# Designing a minibinder against a bacterial 8-oxo-dGTP diphosphatase

The surface that the binder covers on this bacterial 8-oxo-dGTP diphosphatase is formed by two loops, the strands beside them and a proline in a nearby helix. It mixes aliphatic and aromatic side chains with polar groups and exposed backbone. The binder is a two-helix protein of 69 residues.

Target sequence: MILYSLMKEVAAAIILDDEKRILLARRKTGEVLAGYWEFPGGKIEDGETPQQCIERELFEELNVKSVGKKILGEIIYHYNRNKIKLIGVLTDLIDKNFLLTVHDKILWVSSTKVLNYNLAPADVVLFQKIRRYIKNV

Starting binder sequence: MIKFKSKKEWKKKVEDLIFEIDFSQSFLNFALKNLPENPSDEQIENLKFIVKKIEKDEKLLEEIIKQLQ

Here is the predicted structure of the unmutated complex.
Amino acid sequence: MILYSLMKEVAAAIILDDEKRILLARRKTGEVLAGYWEFPGGKIEDGETPQQCIERELFEELNVKSVGKKILGEIIYHYNRNKIKLIGVLTDLIDKNFLLTVHDKILWVSSTKVLNYNLAPADVVLFQKIRRYIKNV
Amino acid sequence: MIKFKSKKEWKKKVEDLIFEIDFSQSFLNFALKNLPENPSDEQIENLKFIVKKIEKDEKLLEEIIKQLQ
């Protein structure tokens, strides 16, 4: 029996503004990913679609209402024994009344500069897979 | 202390905690590999936090397993 291969599904919000900039959020101190930038999101709960997960997570983490739209792509990221499926969801914000809870900073970043930020390693892999689709959105 | 309504609920909590420990250990390794020669105080404090979180999660896992008795 092999017990090392647990997998969780995680949704990441790909949020564009009117200038086609992407929202990045930096994890605050007191967390494992402290200081790393990410596409905001979280673990998909039982019975949720990736879109529903993003809508819930953005409200919980950033205090914003949103609409999860099409899936731009997904990747499998391996940790030592376990892995995640990270799903990129194109997301529109309904409002921008940001109140940060697990992040200490947000930025709107040009798609050409996203990789200049110290992204969480899984987010790097996701963005590399989906970036061409972001140009056409 | 912690009460579970079913073996399913208990198993899910154990699996989540195992996943969290593995994730934290993997990230500690990643952070160490990418640590500059002169790390900032913030980078050092983040490493210390990850170590402490792993220890806390391992103690919690041990506590949950003891409740099977």

Binder helix 1 runs from the target's Leu6 and Lys8, past its Tyr79–Asn82 segment, to its Tyr36 and Pro121. Helix 2 lies against the target's Gly30–Ala34 loop. All structures and changes in binding described here are computed, and none is measured. Each round makes two mutations in the binder and compares the result with the best design so far.

## Round 1: F23Y and I50M

F23Y with I50M is predicted to weaken binding. Binder Phe23 originally rests against target Val32, Leu33 and Tyr79, and Ile50 also meets Val32. The variant has no reliable modelled placement. An added hydroxyl or a longer, flexible chain may suit this nonpolar patch poorly.

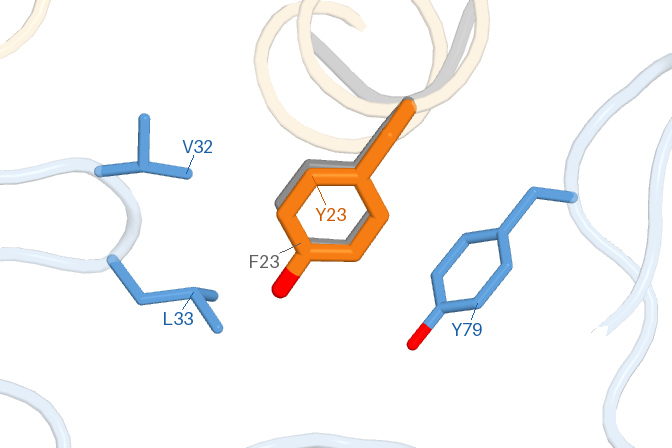
F23Y near target Val32, Leu33 and Tyr79, with the old side chain gray, the new one orange and target residues blue. Dashes in these pictures mark polar contacts in a single prediction; the discussion ignores those that don't recur across predictions.

## Round 2: F30L and F49I

The design carrying F30L and F49I is expected to be a weaker binder. Before mutation, binder Phe30 covers target Tyr36 and Pro121, while Phe49 lies along Gly30, Glu31 and Val32. The new arrangement is uncertain. Both replacements remain hydrophobic, so the loss may reflect a need for a flat ring at one or both sites.

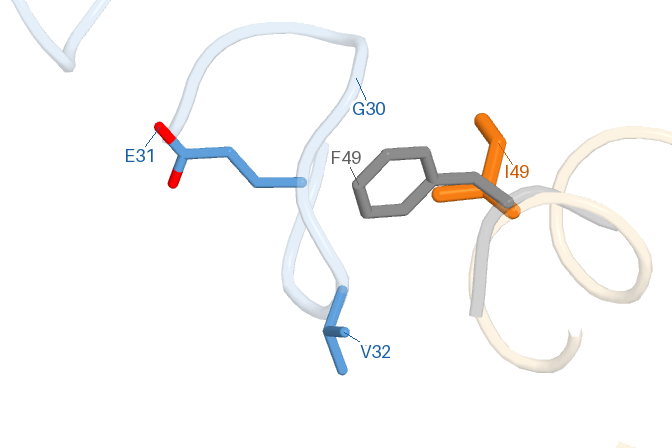
F49I beside target Gly30, Glu31 and Val32.

## Round 3: E15K and F30Y

E15K and F30Y are predicted to be tolerated, with essentially no change, and are not kept. Binder Lys15 touches target Leu6 as Glu15 does, presumably through its carbon chain. Binder Tyr30 preserves the ring contact with target Tyr36 and Pro121, suggesting room for a hydroxyl.

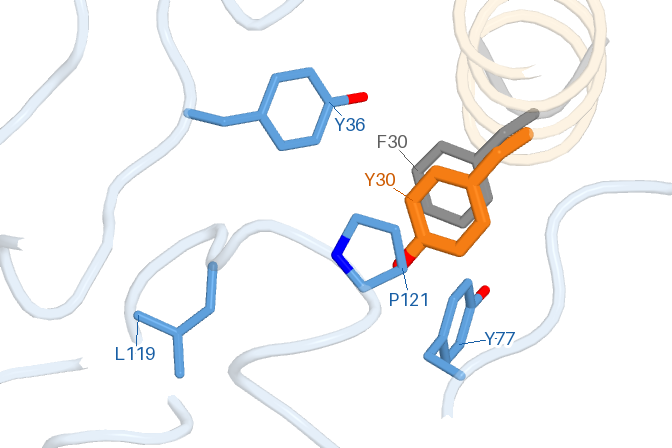
F30Y with target Tyr36, Tyr77, Leu119 and Pro121.

## Round 4: V14A and S26N

Together, V14A and S26N are predicted to strengthen binding, giving a new best design so far. Binder position 14 has no lasting target contact with either residue. Asn26 retains the serine's contact with target Tyr79, and its longer amide side chain adds a hydrogen bond to Asn80.

Elsewhere, binder Ile18 reaches target Leu6, Phe19 reaches Tyr79, and Asp22 bonds to the Asn80 backbone. Helix 1 seems to sit more closely, though either mutation could be responsible.

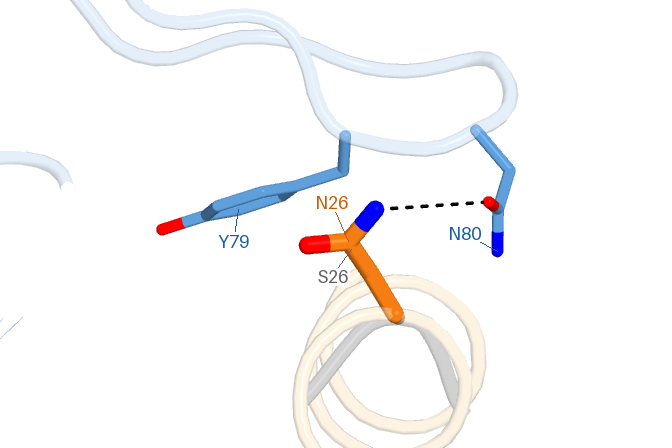
S26N next to target Tyr79 and Asn80.

## Round 5: D22S and F49W

D22S with F49W is predicted to be very damaging. Binder Asp22 normally hydrogen-bonds to the backbone of target Asn80, Arg81 and Asn82, and to both asparagine side chains. Serine is probably too short to reproduce this, while tryptophan may be too bulky for Phe49's place on the target's Gly30–Val32 stretch. No dependable complex emerges to test either idea.

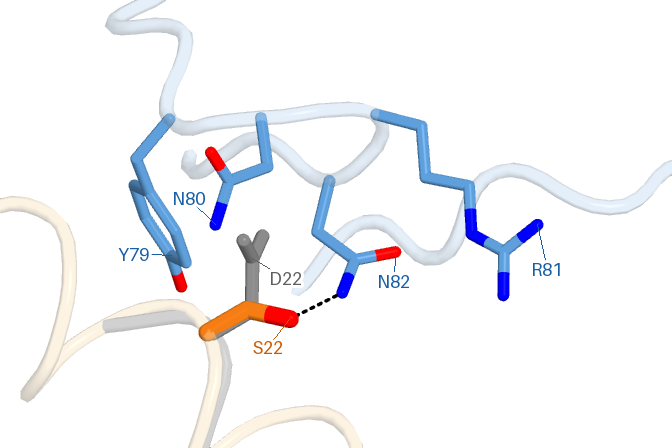
D22S at target Tyr79, Asn80, Arg81 and Asn82.

## Round 6: N26S and N46H

N26S and N46H leave predicted binding about the same and are not adopted. Binder Ser26 still touches target Tyr79 but gives up the bond to Asn80. Binder Asn46 by now only grazes target Thr29 and Ala34, whereas His46 rests on Ala34 and hydrogen-bonds to the Val32 backbone.

The binder also loses Glu20's salt bridge to target Lys43, an Asp22 bond to Asn80 and Phe49's contact with Val32. Gains and losses may cancel.

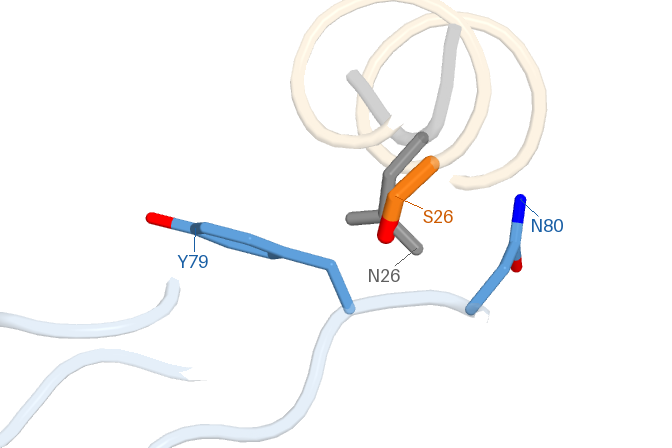
N26S beside target Tyr79 and Asn80.

## Round 7: F23M and F49L

A much weaker binder is expected from F23M and F49L. The original rings meet target Val32 from different helices, with binder Phe23 also touching Leu33 and Tyr79, and Phe49 touching Gly30 and Glu31. The variant cannot be placed with confidence. Hydrophobicity alone appears insufficient at one or both positions.

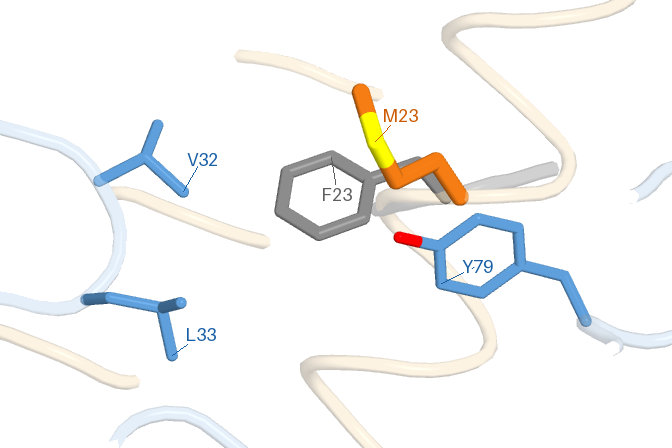
F23M among target Val32, Leu33 and Tyr79.

## Round 8: D22N and F27L

D22N with F27L is far inferior by the score, and its position on the target is unresolved. Asparagine keeps binder Asp22's size but removes its charge and replaces an acceptor with a donor, which could upset bonding to the target's Asn80–Asn82 backbone. Leucine may also underfill the space that binder Phe27 occupies among target Val32, Leu33, Tyr36 and Pro121.

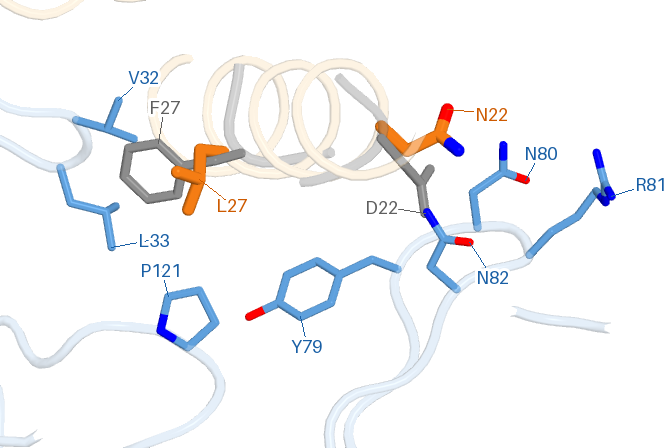
D22N and F27L with target Val32, Leu33, Tyr79, Asn80, Arg81, Asn82 and Pro121.

## Round 9: E20D and S24I

E20D and S24I are predicted to weaken binding greatly. Binder Asp20 keeps the salt bridge to target Lys43, and Ile24 presses against Val32, which Ser24 only brushes. However, binder Phe23 and Lys53 lose Val32, and Asn26 loses its bond to Asn80. The branched isoleucine may displace better contacts, although the shorter acid could contribute too.

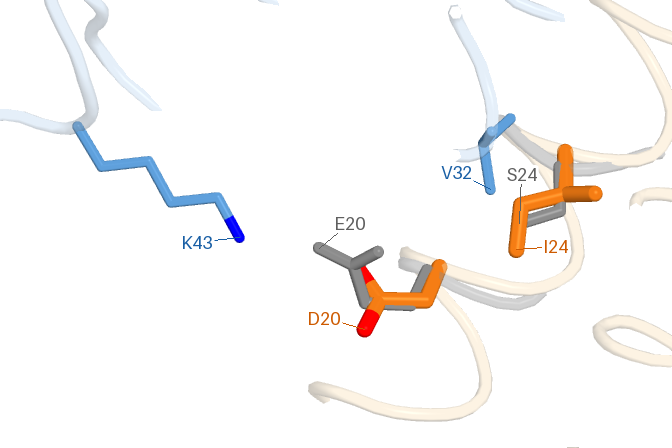
E20D and S24I with target Val32 and Lys43.

## Round 10: N46H and I65L

N46H with I65L is predicted to be advantageous, and both enter the best design so far. In place of the asparagine's faint contacts, binder His46 lies on target Ala34 and hydrogen-bonds to the backbone of Glu31 and Val32. Position 65 makes no persistent target contact before or after.

The gain comes even though binder Glu20 loses target Lys43, Asn26 loses its Asn80 bond, Phe49 leaves Val32, and Lys12 approaches the like-charged Lys43. Histidine's reach to the backbone plausibly helps, but round 6 shows that it does not guarantee improvement.

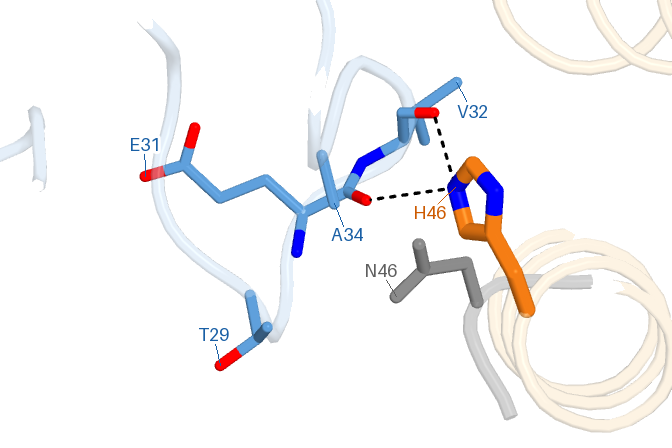
N46H against target Thr29, Glu31, Val32 and Ala34.

## Round 11: E15Q and D22T

Combining E15Q and D22T is predicted to be severely damaging. Binder Glu15 starts against target Leu6 and Asp22 against the Asn80–Asn82 turn, but the variant yields no trustworthy pose. Since position 15 accepts lysine in round 3, suspicion falls mainly on threonine, which lacks the carboxylate's charge and reach.

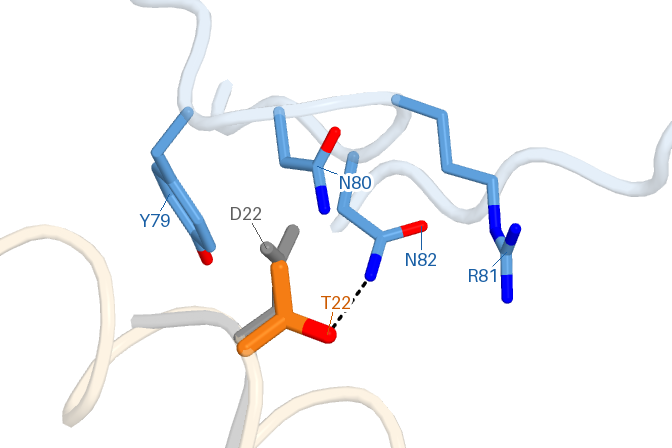
D22T by target Tyr79, Asn80, Arg81 and Asn82.

## Round 12: Q25E and A31L

The variant with Q25E and A31L is superior by the score and becomes the best design so far. Binder Gln25 skims target Asn80, and Glu25 skims both Asn80 and Arg81, where a negative charge may be welcome. Binder Leu31 reaches target Tyr36, with which Ala31 has no steady contact, extending the hydrophobic interface. Either change could outweigh the loss of His46's bond to the target's Glu31 backbone.

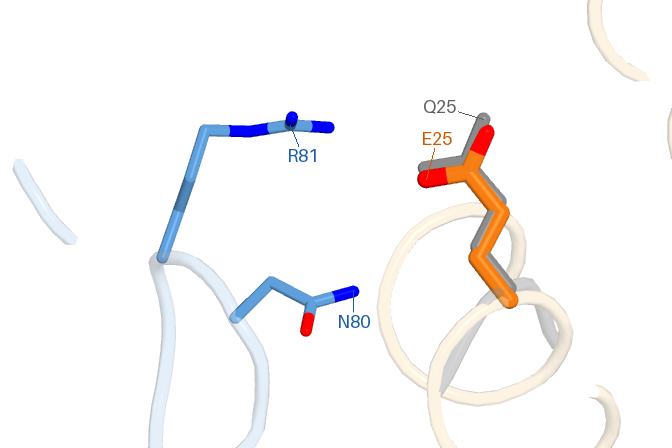
Q25E near target Asn80 and Arg81.

## Round 13: N26S and F49R

N26S with F49R is expected to make a far weaker binder. Binder Ser26 keeps target Tyr79, but Arg49 only grazes Thr29, Gly30 and Ala34 instead of covering Gly30 and Glu31 as the ring does. Binder Glu15 also loses target Leu6 and a hydrogen bond it has acquired to Tyr4, and Asp22 loses a bond to Asn80. Serine's mild showing in round 6 makes arginine the likelier cause.

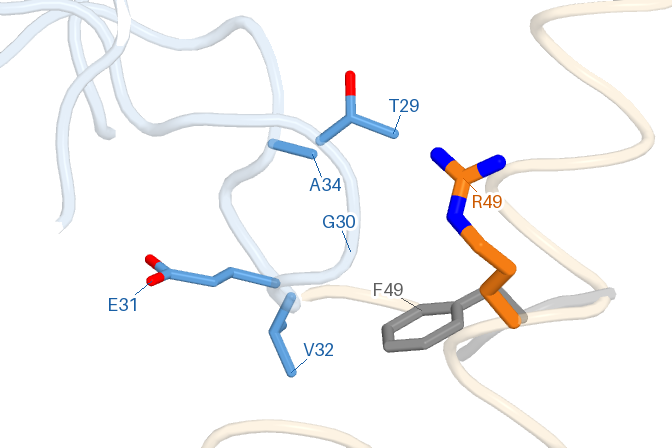
F49R with target Thr29, Gly30, Glu31, Val32 and Ala34.

## Round 14: F23T and F49H

Predicted binding weakens sharply with F23T and F49H. Binder Thr23 retains target Tyr79 but not Val32 or Leu33. Binder His49 touches target Gly30 and bonds to its backbone, yet lets go of Glu31. This bond and a restored one from binder Asn26 to target Asn80 apparently cannot replace the lost packing.

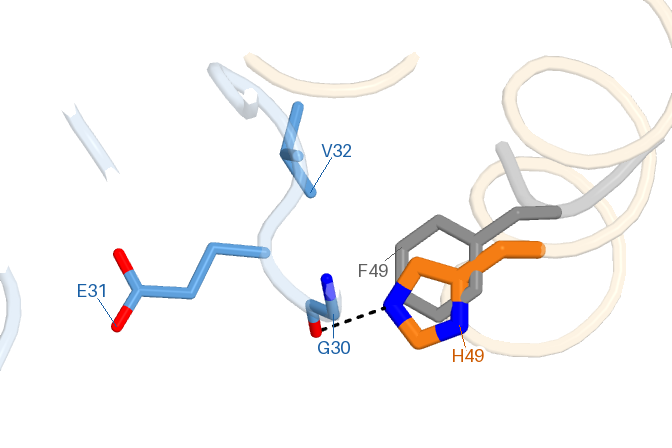
F49H alongside target Gly30, Glu31 and Val32.

## Round 15: N26D and F49R

N26D and F49R give a design that is greatly inferior by the score. Binder Arg49 again trades the ring's packing for glancing contacts. Binder Asp26 stays on target Tyr79, but Asp22 loses its bonds to the Asn80 backbone and side chain. Repulsion between the neighboring aspartates is possible, though the arginine shared with round 13 may be explanation enough.

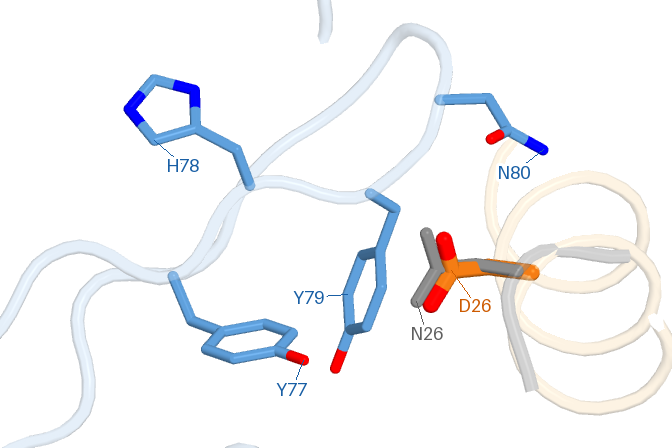
N26D near target Tyr77, His78, Tyr79 and Asn80.

## Round 16: I18L and F49D

I18L with F49D is predicted to weaken binding. Binder Leu18 leaves target Leu6, the isoleucine's partner, and only brushes Arg81 and Asn82. Binder Asp49 holds no steady contact, perhaps because a short acid cannot cover target Gly30 and is repelled by Glu31. Binder Asn26 regains its bond to target Asn80 without rescuing the design.

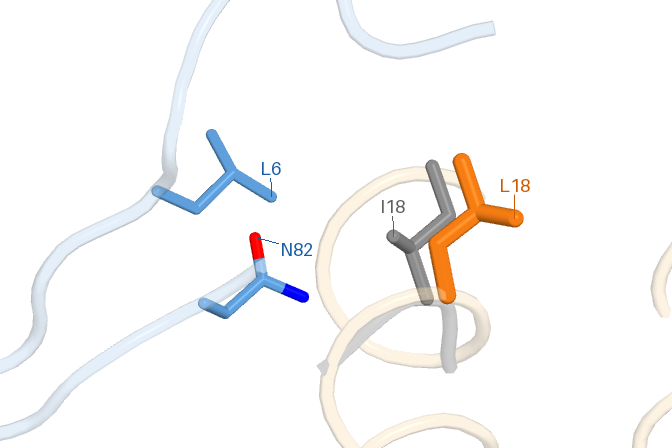
I18L with target Leu6 and Asn82.

## Round 17: D22S and K53V

A large loss of binding is predicted for D22S with K53V. Binder Val53 touches target Val32 just as the lysine does. Binder Ser22 contacts target Tyr79 and Asn82 and hydrogen-bonds to the latter, but all of the aspartate's backbone bonds disappear, as does its bond to the Asn80 side chain. That loss is the likeliest explanation, consistent with round 5.

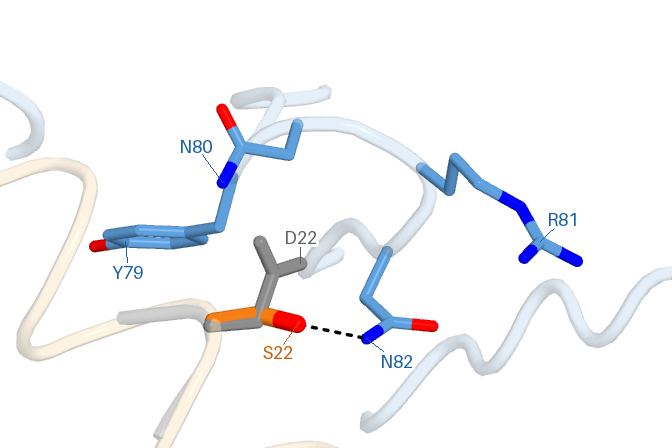
D22S facing target Tyr79, Asn80, Arg81 and Asn82.

## Round 18: F19Y and F30M

F19Y and F30M are predicted to be damaging. Binder Tyr19 keeps target Lys8, Tyr79 and Ile84 but loses Leu6, Asn82 and Lys83, perhaps shifting to accommodate its hydroxyl. Binder Met30 keeps target Pro121 but loses Tyr36. Binder Leu31 also leaves Tyr36, and Glu15 leaves Tyr4 and Leu6, so packing thins at both ends of the interface even as Asn26 recovers its bond to target Asn80.

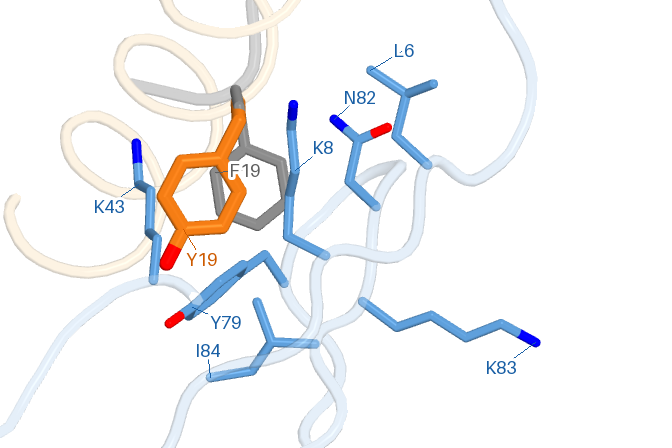
F19Y amid target Leu6, Lys8, Lys43, Tyr79, Asn82, Lys83 and Ile84.

## The final design

The best design overall comes from round 12 and carries V14A, Q25E, S26N, A31L, N46H and I65L. It is expected to be a much stronger binder than the starting design, and its interface is modelled with confidence.

Final binder sequence: MIKFKSKKEWKKKAEDLIFEIDFSENFLNFLLKNLPENPSDEQIEHLKFIVKKIEKDEKLLEEILKQLQ

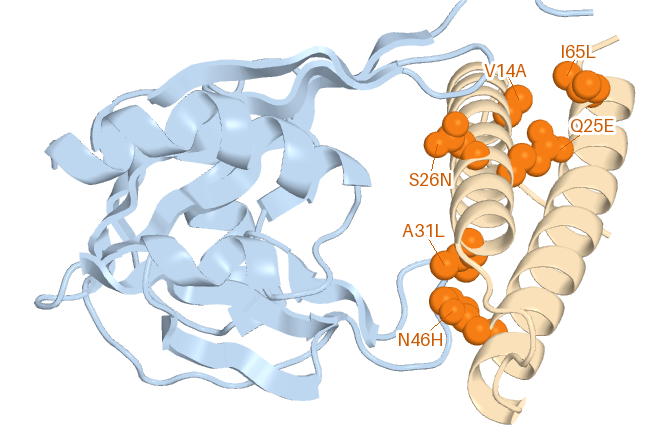
The final complex, with the target pale blue, the binder pale orange and side chains that differ from the start as orange spheres.

## What this target wants from a binder

Because the mutations come in pairs, preferences at single positions are inferences. The predictions favor aspartate at binder position 22, accepting hydrogen bonds from the target's Asn80–Asn82 turn. Every variant with serine, threonine or asparagine there fares far worse.

They also favor aromatic rings: binder Phe19 against target Leu6, Lys8 and Ile84, Phe23 and Phe27 over Val32 and Leu33, Phe or Tyr at position 30 on Tyr36 and Pro121, and Phe49 along Gly30 and Glu31. Binder Ile18 on target Leu6, Ile50 and Lys53 on Val32, and Asp16's salt bridge to Lys8 support this core.

Around it, the favored designs have Glu25 near target Arg81, Asn26 on Tyr79, Leu31 on Tyr36 and His46 bonding to the Val32 backbone. The bond from Asn26 to target Asn80 and the salt bridge from Glu20 to target Lys43 appear dispensable.

The predictions argue against replacing the rings with aliphatic or charged side chains, adding a hydroxyl at binder position 19 or 23, and possibly crowding target Val32 from position 24. A new hydrogen bond does not appear to repay the loss of a well-seated ring.